The starting design is a 63-residue minibinder that lays two helices and an N-terminal loop against a TetR family transcriptional regulator from Paracoccaceae. All structures and binding effects here are computed estimates that only experiments could confirm.

Target sequence: MDQATAPDKDLSITQAALRAFALYGYRRTSMEDIAQGAGMSRAALYLRFKNKEDIFRSLVRQYYATALSDMAPALSRTDQDAETTLSAALQAKNGAMMELLLTSPHGHELLDAGFAIGADIVAEGEARMTDLLAGFFDARGLAAGYGTPQSFAQMVMAALKGFKTSAADFDALVTSQQQLVRLIARALERDVG

Starting design: MSRRRRGRFDPEDLEELREIIARDLRQYFERARERGIDINSPRGREQLRGIMVLKDFALSQEQ

Computed backbone of the complex, before any changes:
């Protein structure tokens, strides 16, 4: 006998919202649209979420929770070269979210909405990802000529943000990420002290 | 006073990095035009800042 717990129901709601936002656009999606997509009444939806912004913010928190949960163990591997380790971490960072957003008609609107509506959550999540990368660079012996592990991680995170906002599609994003990973891996291998 | 630290991109890696930056800039302005984004707005400037950080890093590697 399986019944959705409160977190499982919230996940079901935010996933329905994500699909609707990506397909129809954030501004055009209503609370009623989300309720229908989640298979519940609008009244029931309002018992759990105050408004569309509240749902969107919950979705952003869930993305970072999942991405960080997957990135940390990927970056902790000590039995793989730097290129493989970083590639896996960036795949974890992409998750299913980036492919959906970059293949959907309104995915870029949702990326832009993150800047405006979820900015505090994004900033915190990005800072935590930066810390994970900094720890990886420190553990792999990043040479000082590239900067501190923290400043280099900040640069990498900024580059990844640039790829996300400029890429025409998901394949372009992955290609740019892979190119950067190869450059970094060569730097780590060449300059390990 | 000499520098003995290693740790910067060699010329070929640096050129590849410059190619990434150039591609990002072209694609950013193309996307901005297509979607009607005001590149001088706070959102437009924030999107560009990521590319400019990478450019600043590339410049720091030229010596």
């Amino acid at each position: 006998m399986d019944q959705a717990t409160a977190p499982d129901k919230d996940l079901s709601i935010t996933q329905a919202a994500l699909r609707a936002f990506a397909l129809y656009g954030y501004r055009r999606t209503s609370m009623e649209d989300i309720a229908q997509g989640a298979g519940m009444s609008r009244a029931a939806l309002y018992l759990r979420f105050k408004n569309k912004e509240d749902i969107f913010r919950s979705l952003v928190r869930q993305y970072y929770a999942t991405a960080l949960s997957d990135m940390a163990p990927a970056l902790s591997r000590t039995d793989q070269d730097a290129e493989t380790t970083l590639s896996a971490a960036l795949q974890a960072k992409n998750g299913a979210m980036m492919e959906l957003l970059l293949t959907s008609p309104h995915g870029h609107e949702l990326l832009d909405a993150g800047f405006a509506i979820g900015a505090d959550i994004v900033a915190e999540g990005e800072a935590r990802m930066t810390d994970l990368l900094a720890g990886f660079f420190d553990a792999r012996g990043l040479a000082a000529g590239y900067g501190t592990p923290q400043s280099f991680a900040q640069m990498v995170m900024a580059a990844l943000k640039g790829f996300k906002t400029s890429a025409a599609d998901f394949d372009a994003l992955v290609t740019s990420q892979q190119q950067l990973v190869r450059l970094i891996a060569r730097a780590l291998e060449r300059d390990v002290g | 006073m000499s520098r003995r630290r290693r740790g910067r991109f060699d010329p070929e890696d640096l050129e590849e990095l410059r190619e990434i930056i150039a591609r990002d800039l072209r694609q950013y302005f193309e996307r901005a035009r297509e979607r009607g984004i005001d590149i001088n707005s706070p959102r437009g400037r924030e999107q560009l800042r990521g590319i400019m950080v990478l450019k600043d890093f590339a410049l720091s590697q030229e010596q």

The binder's loop runs along target Y146. On helix 1, binder D13 and E16 form salt bridges with target R186, and D13 also reaches R190. On helix 2, binder V53, L54 and F57 cover a nonpolar patch around target M155 and A159. Each mutant is built on the running best, initially this design, and compared with it.

The first mutant changes G to V at position 7 and V to F at position 53, and predicted affinity decreases sharply. Binder V7 gains side-chain contacts but loses glycine's backbone hydrogen bond to target Y146. Binder F53 keeps target A158 but leaves M155, while binder F57 and Q61 lose their contacts with target Y146 and G145. The added bulk may displace the end of helix 2.

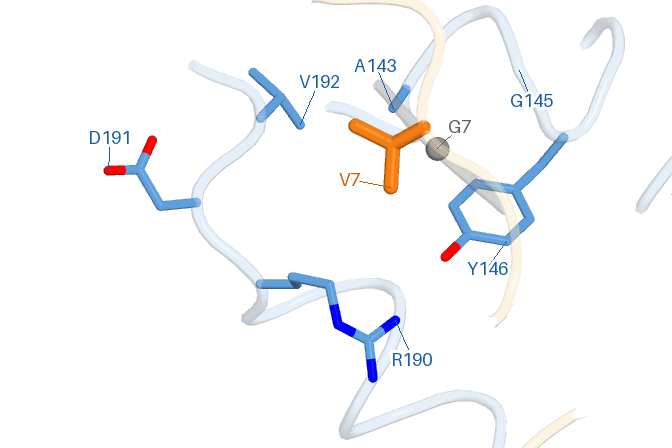
G to V at position 7 near target A143, Y146, R190 and V192, with the old side chain gray, the new one orange and target residues blue. Dashes in these pictures mark polar contacts in a single prediction; the discussion ignores those that don't recur across predictions.

Changing D to Y at position 13 and P to I at position 42 also brings a large decrease in predicted affinity. The mutant has no reliable placement on the target. Binder P42 had no stable contact, whereas D13 paired with target R186 and R190, so losing that negative charge is the likelier cause.

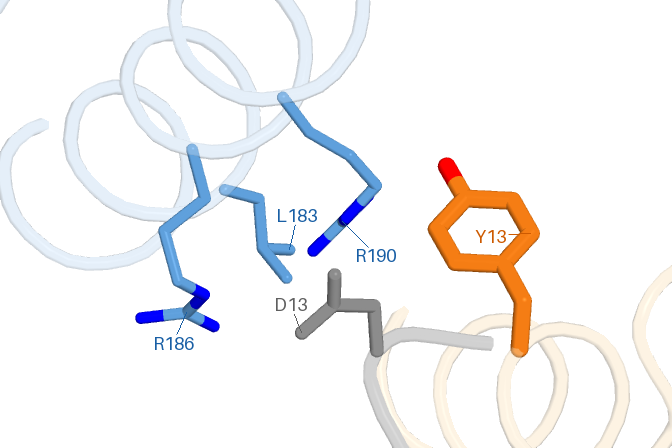
D to Y at position 13, overlaid on the earlier pose beside target L183, R186 and R190.

With R to S at position 8 and E to D at position 16, predicted affinity decreases. Binder S8 preserves the backbone hydrogen bond to target Y146. Binder D16 still pairs with target R186 but no longer touches Q179, plausibly because it is one carbon shorter.

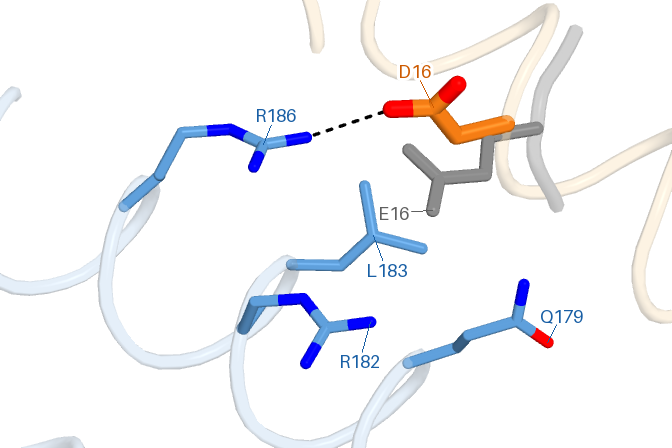
E to D at position 16 with target Q179, L183 and R186.

R to Y at position 5 and E to Q at position 16 leave predicted affinity about the same. Binder R5 only grazed the target, and Y5 finds no lasting partner. Binder Q16 gives up target Q179 but stays against L183 and replaces the salt bridge to R186 with a hydrogen bond. Neither the charge nor the Q179 contact therefore seems essential here, and length with a polar tip may be enough.

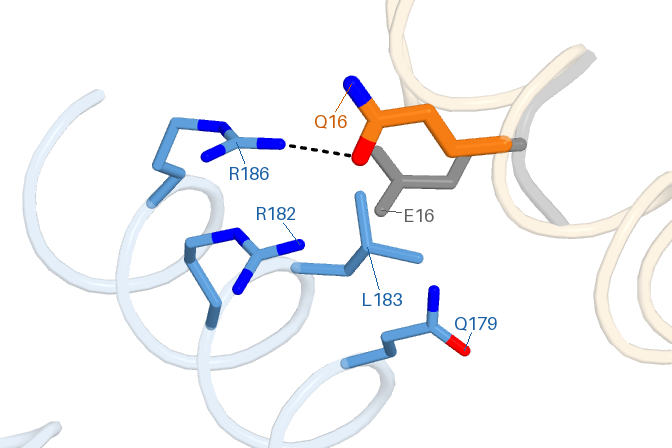
E to Q at position 16 with target Q179, L183 and R186.

For R to Q at position 6 with G to P at position 50, predicted affinity increases. Binder Q6 now meets target V192. Where glycine offered almost no surface, the ring of binder P50 rests against target A158 and K161, although binder V53 loses target M155. Proline often disrupts a helix, but here it may fill a shallow gap. Both changes enter the running best, with their separate effects unknown.

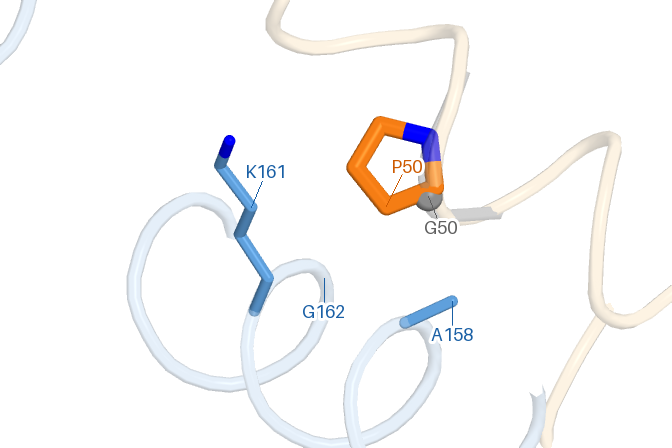
G to P at position 50 beside target A158, K161 and G162.

Predicted affinity decreases steeply with L to R at position 54 and F to Y at position 57, and the binding pose becomes uncertain. Binder L54 lay against target M155 and A159, and binder F57 against target Y146, F152 and M155. Burying a charge and a hydroxyl on this greasy surface is probably costly.

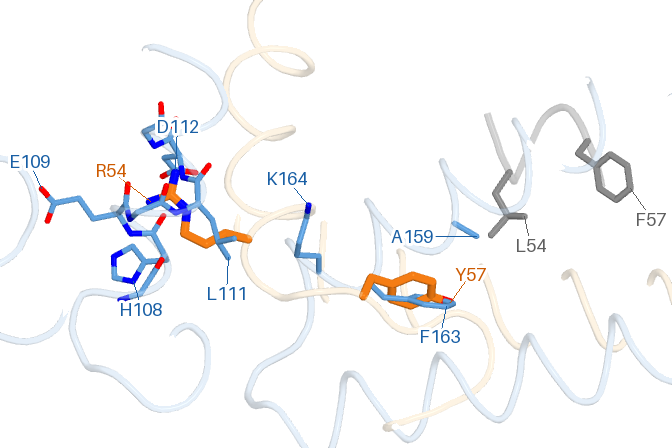
L to R at position 54 and F to Y at position 57, overlaid on the earlier pose, with target residues including L111, A159 and F163.

The next mutant has I to T at position 20 and P to V at position 50, and its predicted affinity decreases greatly. No dependable pose emerges. Threonine offers less nonpolar surface than binder I20 presented to target F163 and Q179, and valine may not match the fit of proline against target A158 and K161. Either could be responsible.

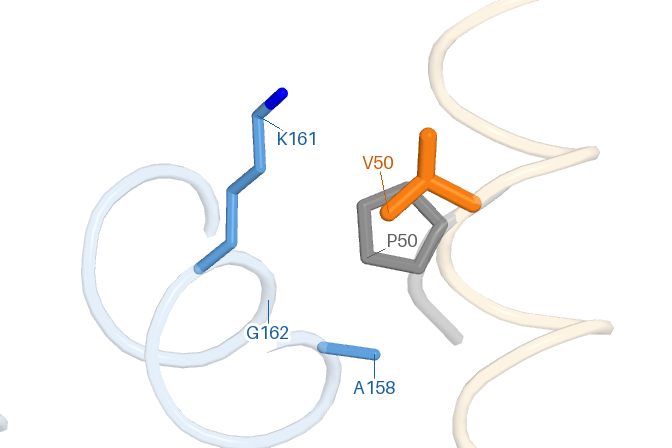
P to V at position 50, overlaid on the earlier pose near target A158, K161 and G162.

Combining G to T at position 7 with D to A at position 24 makes little difference to predicted affinity. Binder T7 trades a backbone hydrogen bond for packing against target Y146, and binder A24 still touches target F163. Since threonine is branched like valine, this casts some suspicion on binder F53 in the first mutant.

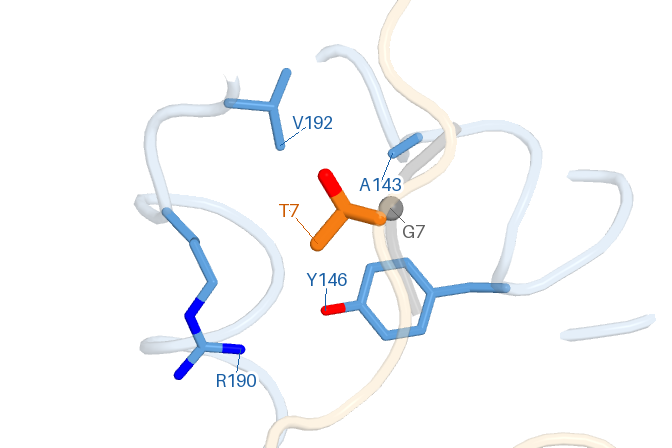
G to T at position 7 with target A143, Y146, R190 and V192.

R to Q at position 3, together with E to V at position 16, decreases predicted affinity. Binder position 3 has no lasting contact in either form. Binder V16 touches target Q179 but can neither hydrogen-bond to it nor pair with R186. Elsewhere, binder F57 loses target Y146, and new contacts from binder F9 and R35 evidently do not compensate.

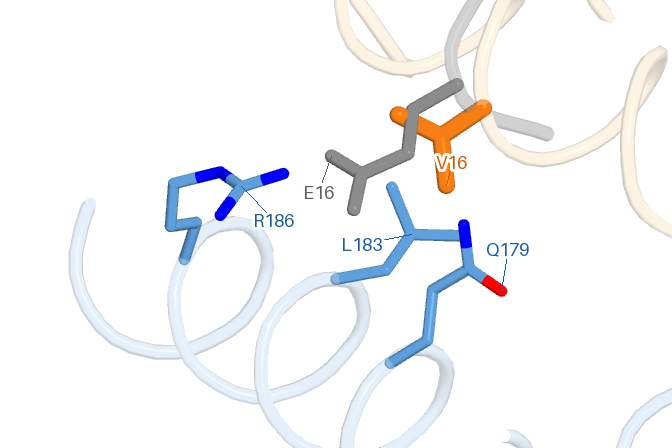
E to V at position 16 with target Q179, L183 and R186.

When the changes are R to Y at position 8 and E to N at position 16, predicted affinity decreases drastically. The binder cannot be placed with confidence. Binder N16 is both shorter than glutamate and uncharged, which may weaken its hold on target Q179 and R186. Binder Y8 could also disturb the loop beside target Y146.

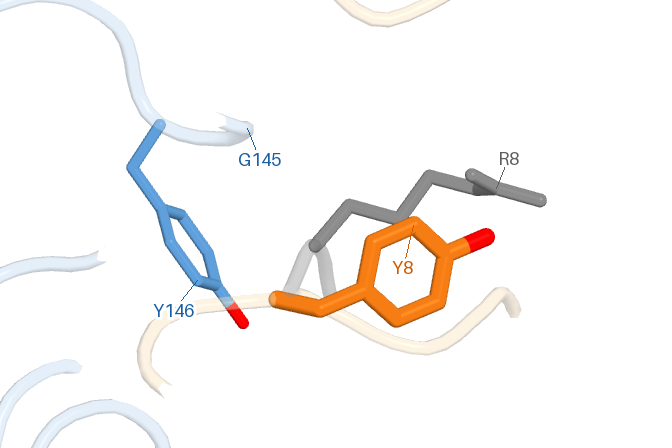
R to Y at position 8 near target G145 and Y146.

A mutant with R to L at position 8 and F to R at position 9 shows a large decrease in predicted affinity. Its pose is unresolved. Binder R8 bonded through its backbone, but F9 set its ring among target Y146, L183 and A187. Arginine is a poor chemical match for that nonpolar site, making it the stronger suspect.

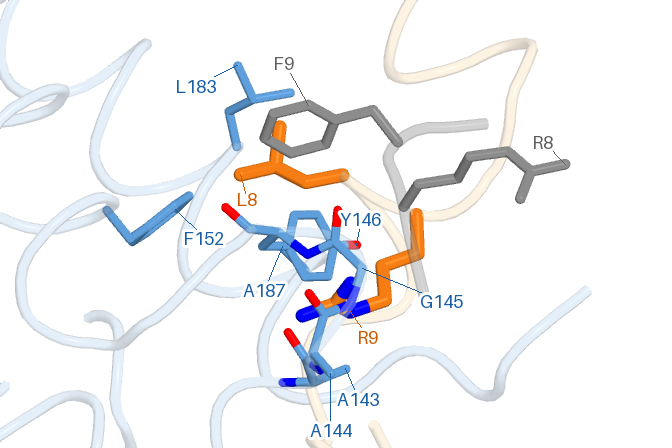
R to L at position 8 and F to R at position 9, overlaid on the earlier pose near target Y146, F152, L183 and A187.

With R to I at position 8 and D to N at position 13, predicted affinity again decreases sharply, and no clear pose remains. Asparagine keeps the size of binder D13 but cannot form its salt bridges to target R186 and R190. This points to charge, although binder I8 may contribute, since every mutant so far with a bulky hydrophobic residue there has lost its pose.

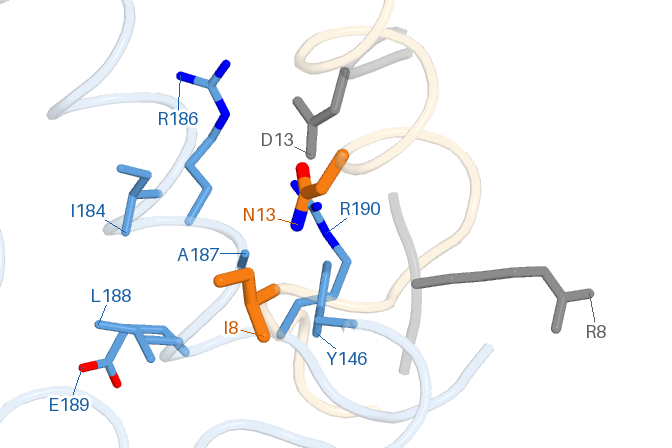
R to I at position 8 and D to N at position 13, overlaid on the earlier pose near target Y146, R186 and R190.

Predicted affinity holds roughly steady after R to I at position 31 and P to H at position 42. Binder I31 leans on target S166 as the arginine did, and binder position 42 stays clear of the target. That tolerance supports the reading that losing binder D13 explains the earlier mutant pairing Y13 with I42.

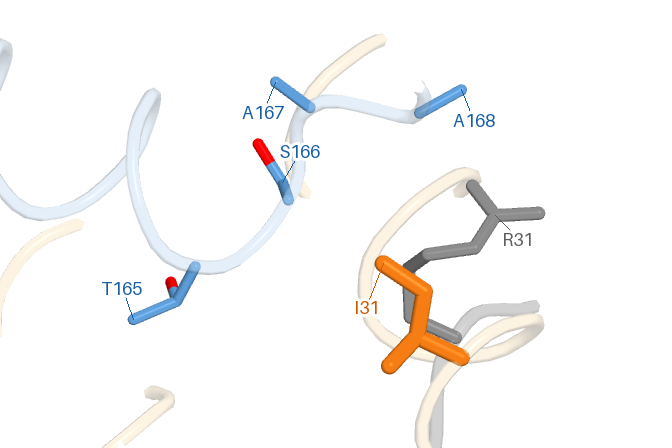
R to I at position 31 beside target T165, S166 and A167.

F to L at position 57 and Q to L at position 61 decrease predicted affinity by a wide margin. The complex has no trustworthy arrangement. Binder L57 is still hydrophobic but may be too small to span target Y146, F152 and M155. Binder L61 cannot make glutamine's hydrogen bond to the backbone of target G145.

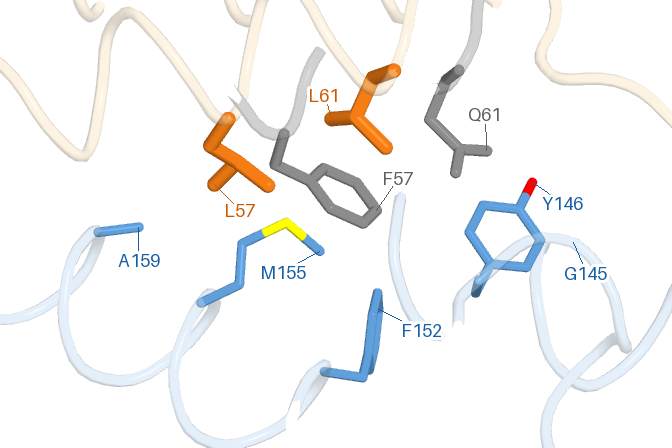
F to L at position 57 and Q to L at position 61 with target G145, Y146, F152 and M155.

Changing R to P at position 4 and L to F at position 54 increases predicted affinity. Binder F54 keeps target M155 and A159 and extends to F163 and L180, apparently filling space that leucine left open. Binder position 4 goes from brushing target V192 to no stable contact, and binder G7 loses its backbone bond to target Y146, so the ring is the likelier source of the gain. Both changes are carried forward.

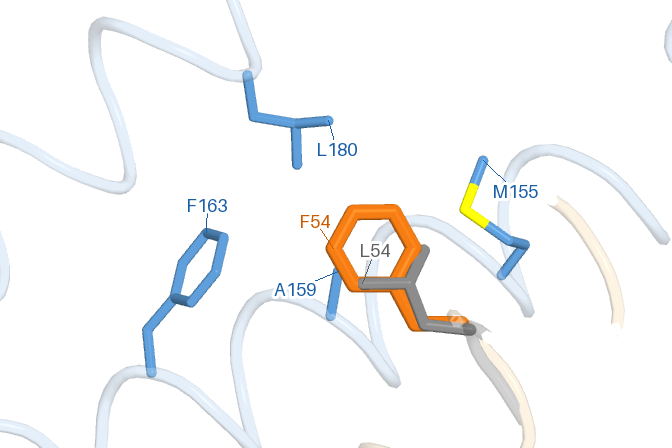
L to F at position 54 among target M155, A159, F163 and L180.

D to G at position 13 with F to D at position 54 produces a steep decrease in predicted affinity. No convincing pose survives. Binder G13 has no side chain to offer target R186 and R190, and binder D54 brings a carboxylate to the hydrophobic site the ring had filled. Either change could be enough.

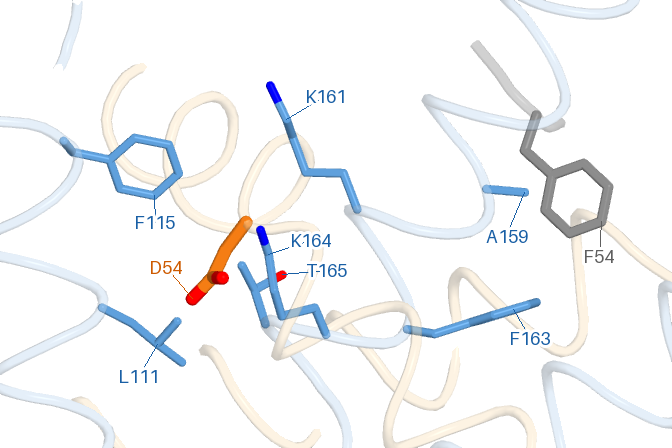
F to D at position 54, overlaid on the earlier pose, with target residues including A159, K161 and F163.

For R to E at position 35 and Q to D at position 47, predicted affinity increases. Binder E35 loses arginine's hydrogen bond to target H108 and only skims it, while binder D47 settles against target T165. Binder Y28 also gains target T165, R31 moves from target S166 to H108, and D24 now bonds to target S166 through the backbone. This local repacking may help, but the contacts give no clear cause. The pair joins the running best.

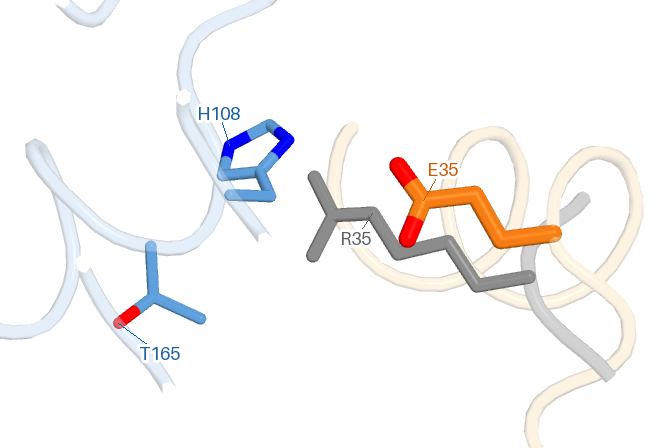
R to E at position 35 near target H108 and T165.

After D to E at position 13 and I to M at position 20, predicted affinity is essentially unchanged. Binder E13 keeps the salt bridges to target R186 and R190, suggesting that charge matters more than length here. Binder M20 retains target F163 and Q179 and adds L180, but binder R5 and F57 lose target D191 and Y146, respectively. The running best stays.

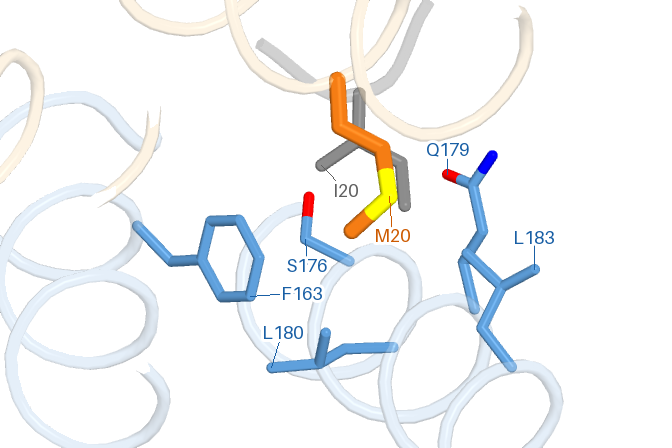
I to M at position 20 with target F163, Q179 and L180.

The best design overall carries P4, Q6, E35, D47, P50 and F54. Its interface is modelled with confidence, and its predicted affinity is far higher than that of the starting design.

Final design: MSRPRQGRFDPEDLEELREIIARDLRQYFERAREEGIDINSPRGREDLRPIMVFKDFALSQEQ

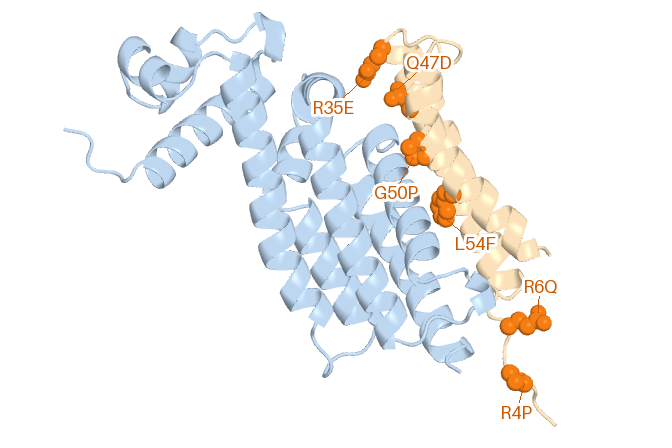
The whole final complex, with the target pale blue, the binder pale orange and side chains that differ from the start as orange spheres.

Because changes came in pairs, each position's preference is an inference. The predictions favor a hydrophobic center, with binder F54 against target M155, A159, F163 and L180, binder F57 against target Y146, F152 and M155, and binder F9 against target Y146, L183 and A187. Binder position 20 suits isoleucine or methionine, and proline fits position 50 beside target A158 and K161.

Around this center, they favor an acid at binder position 13 for target R186 and R190, a long polar residue (E or Q) at position 16, and glutamine at position 61 for the backbone of target G145. Binder positions 5, 24, 31 and 42 appear more forgiving. They disfavor charges at binder positions 9 and 54, leucine or tyrosine at 57, a neutral residue at 13, a short one at 16, and possibly bulky hydrophobic residues at 8 and 53.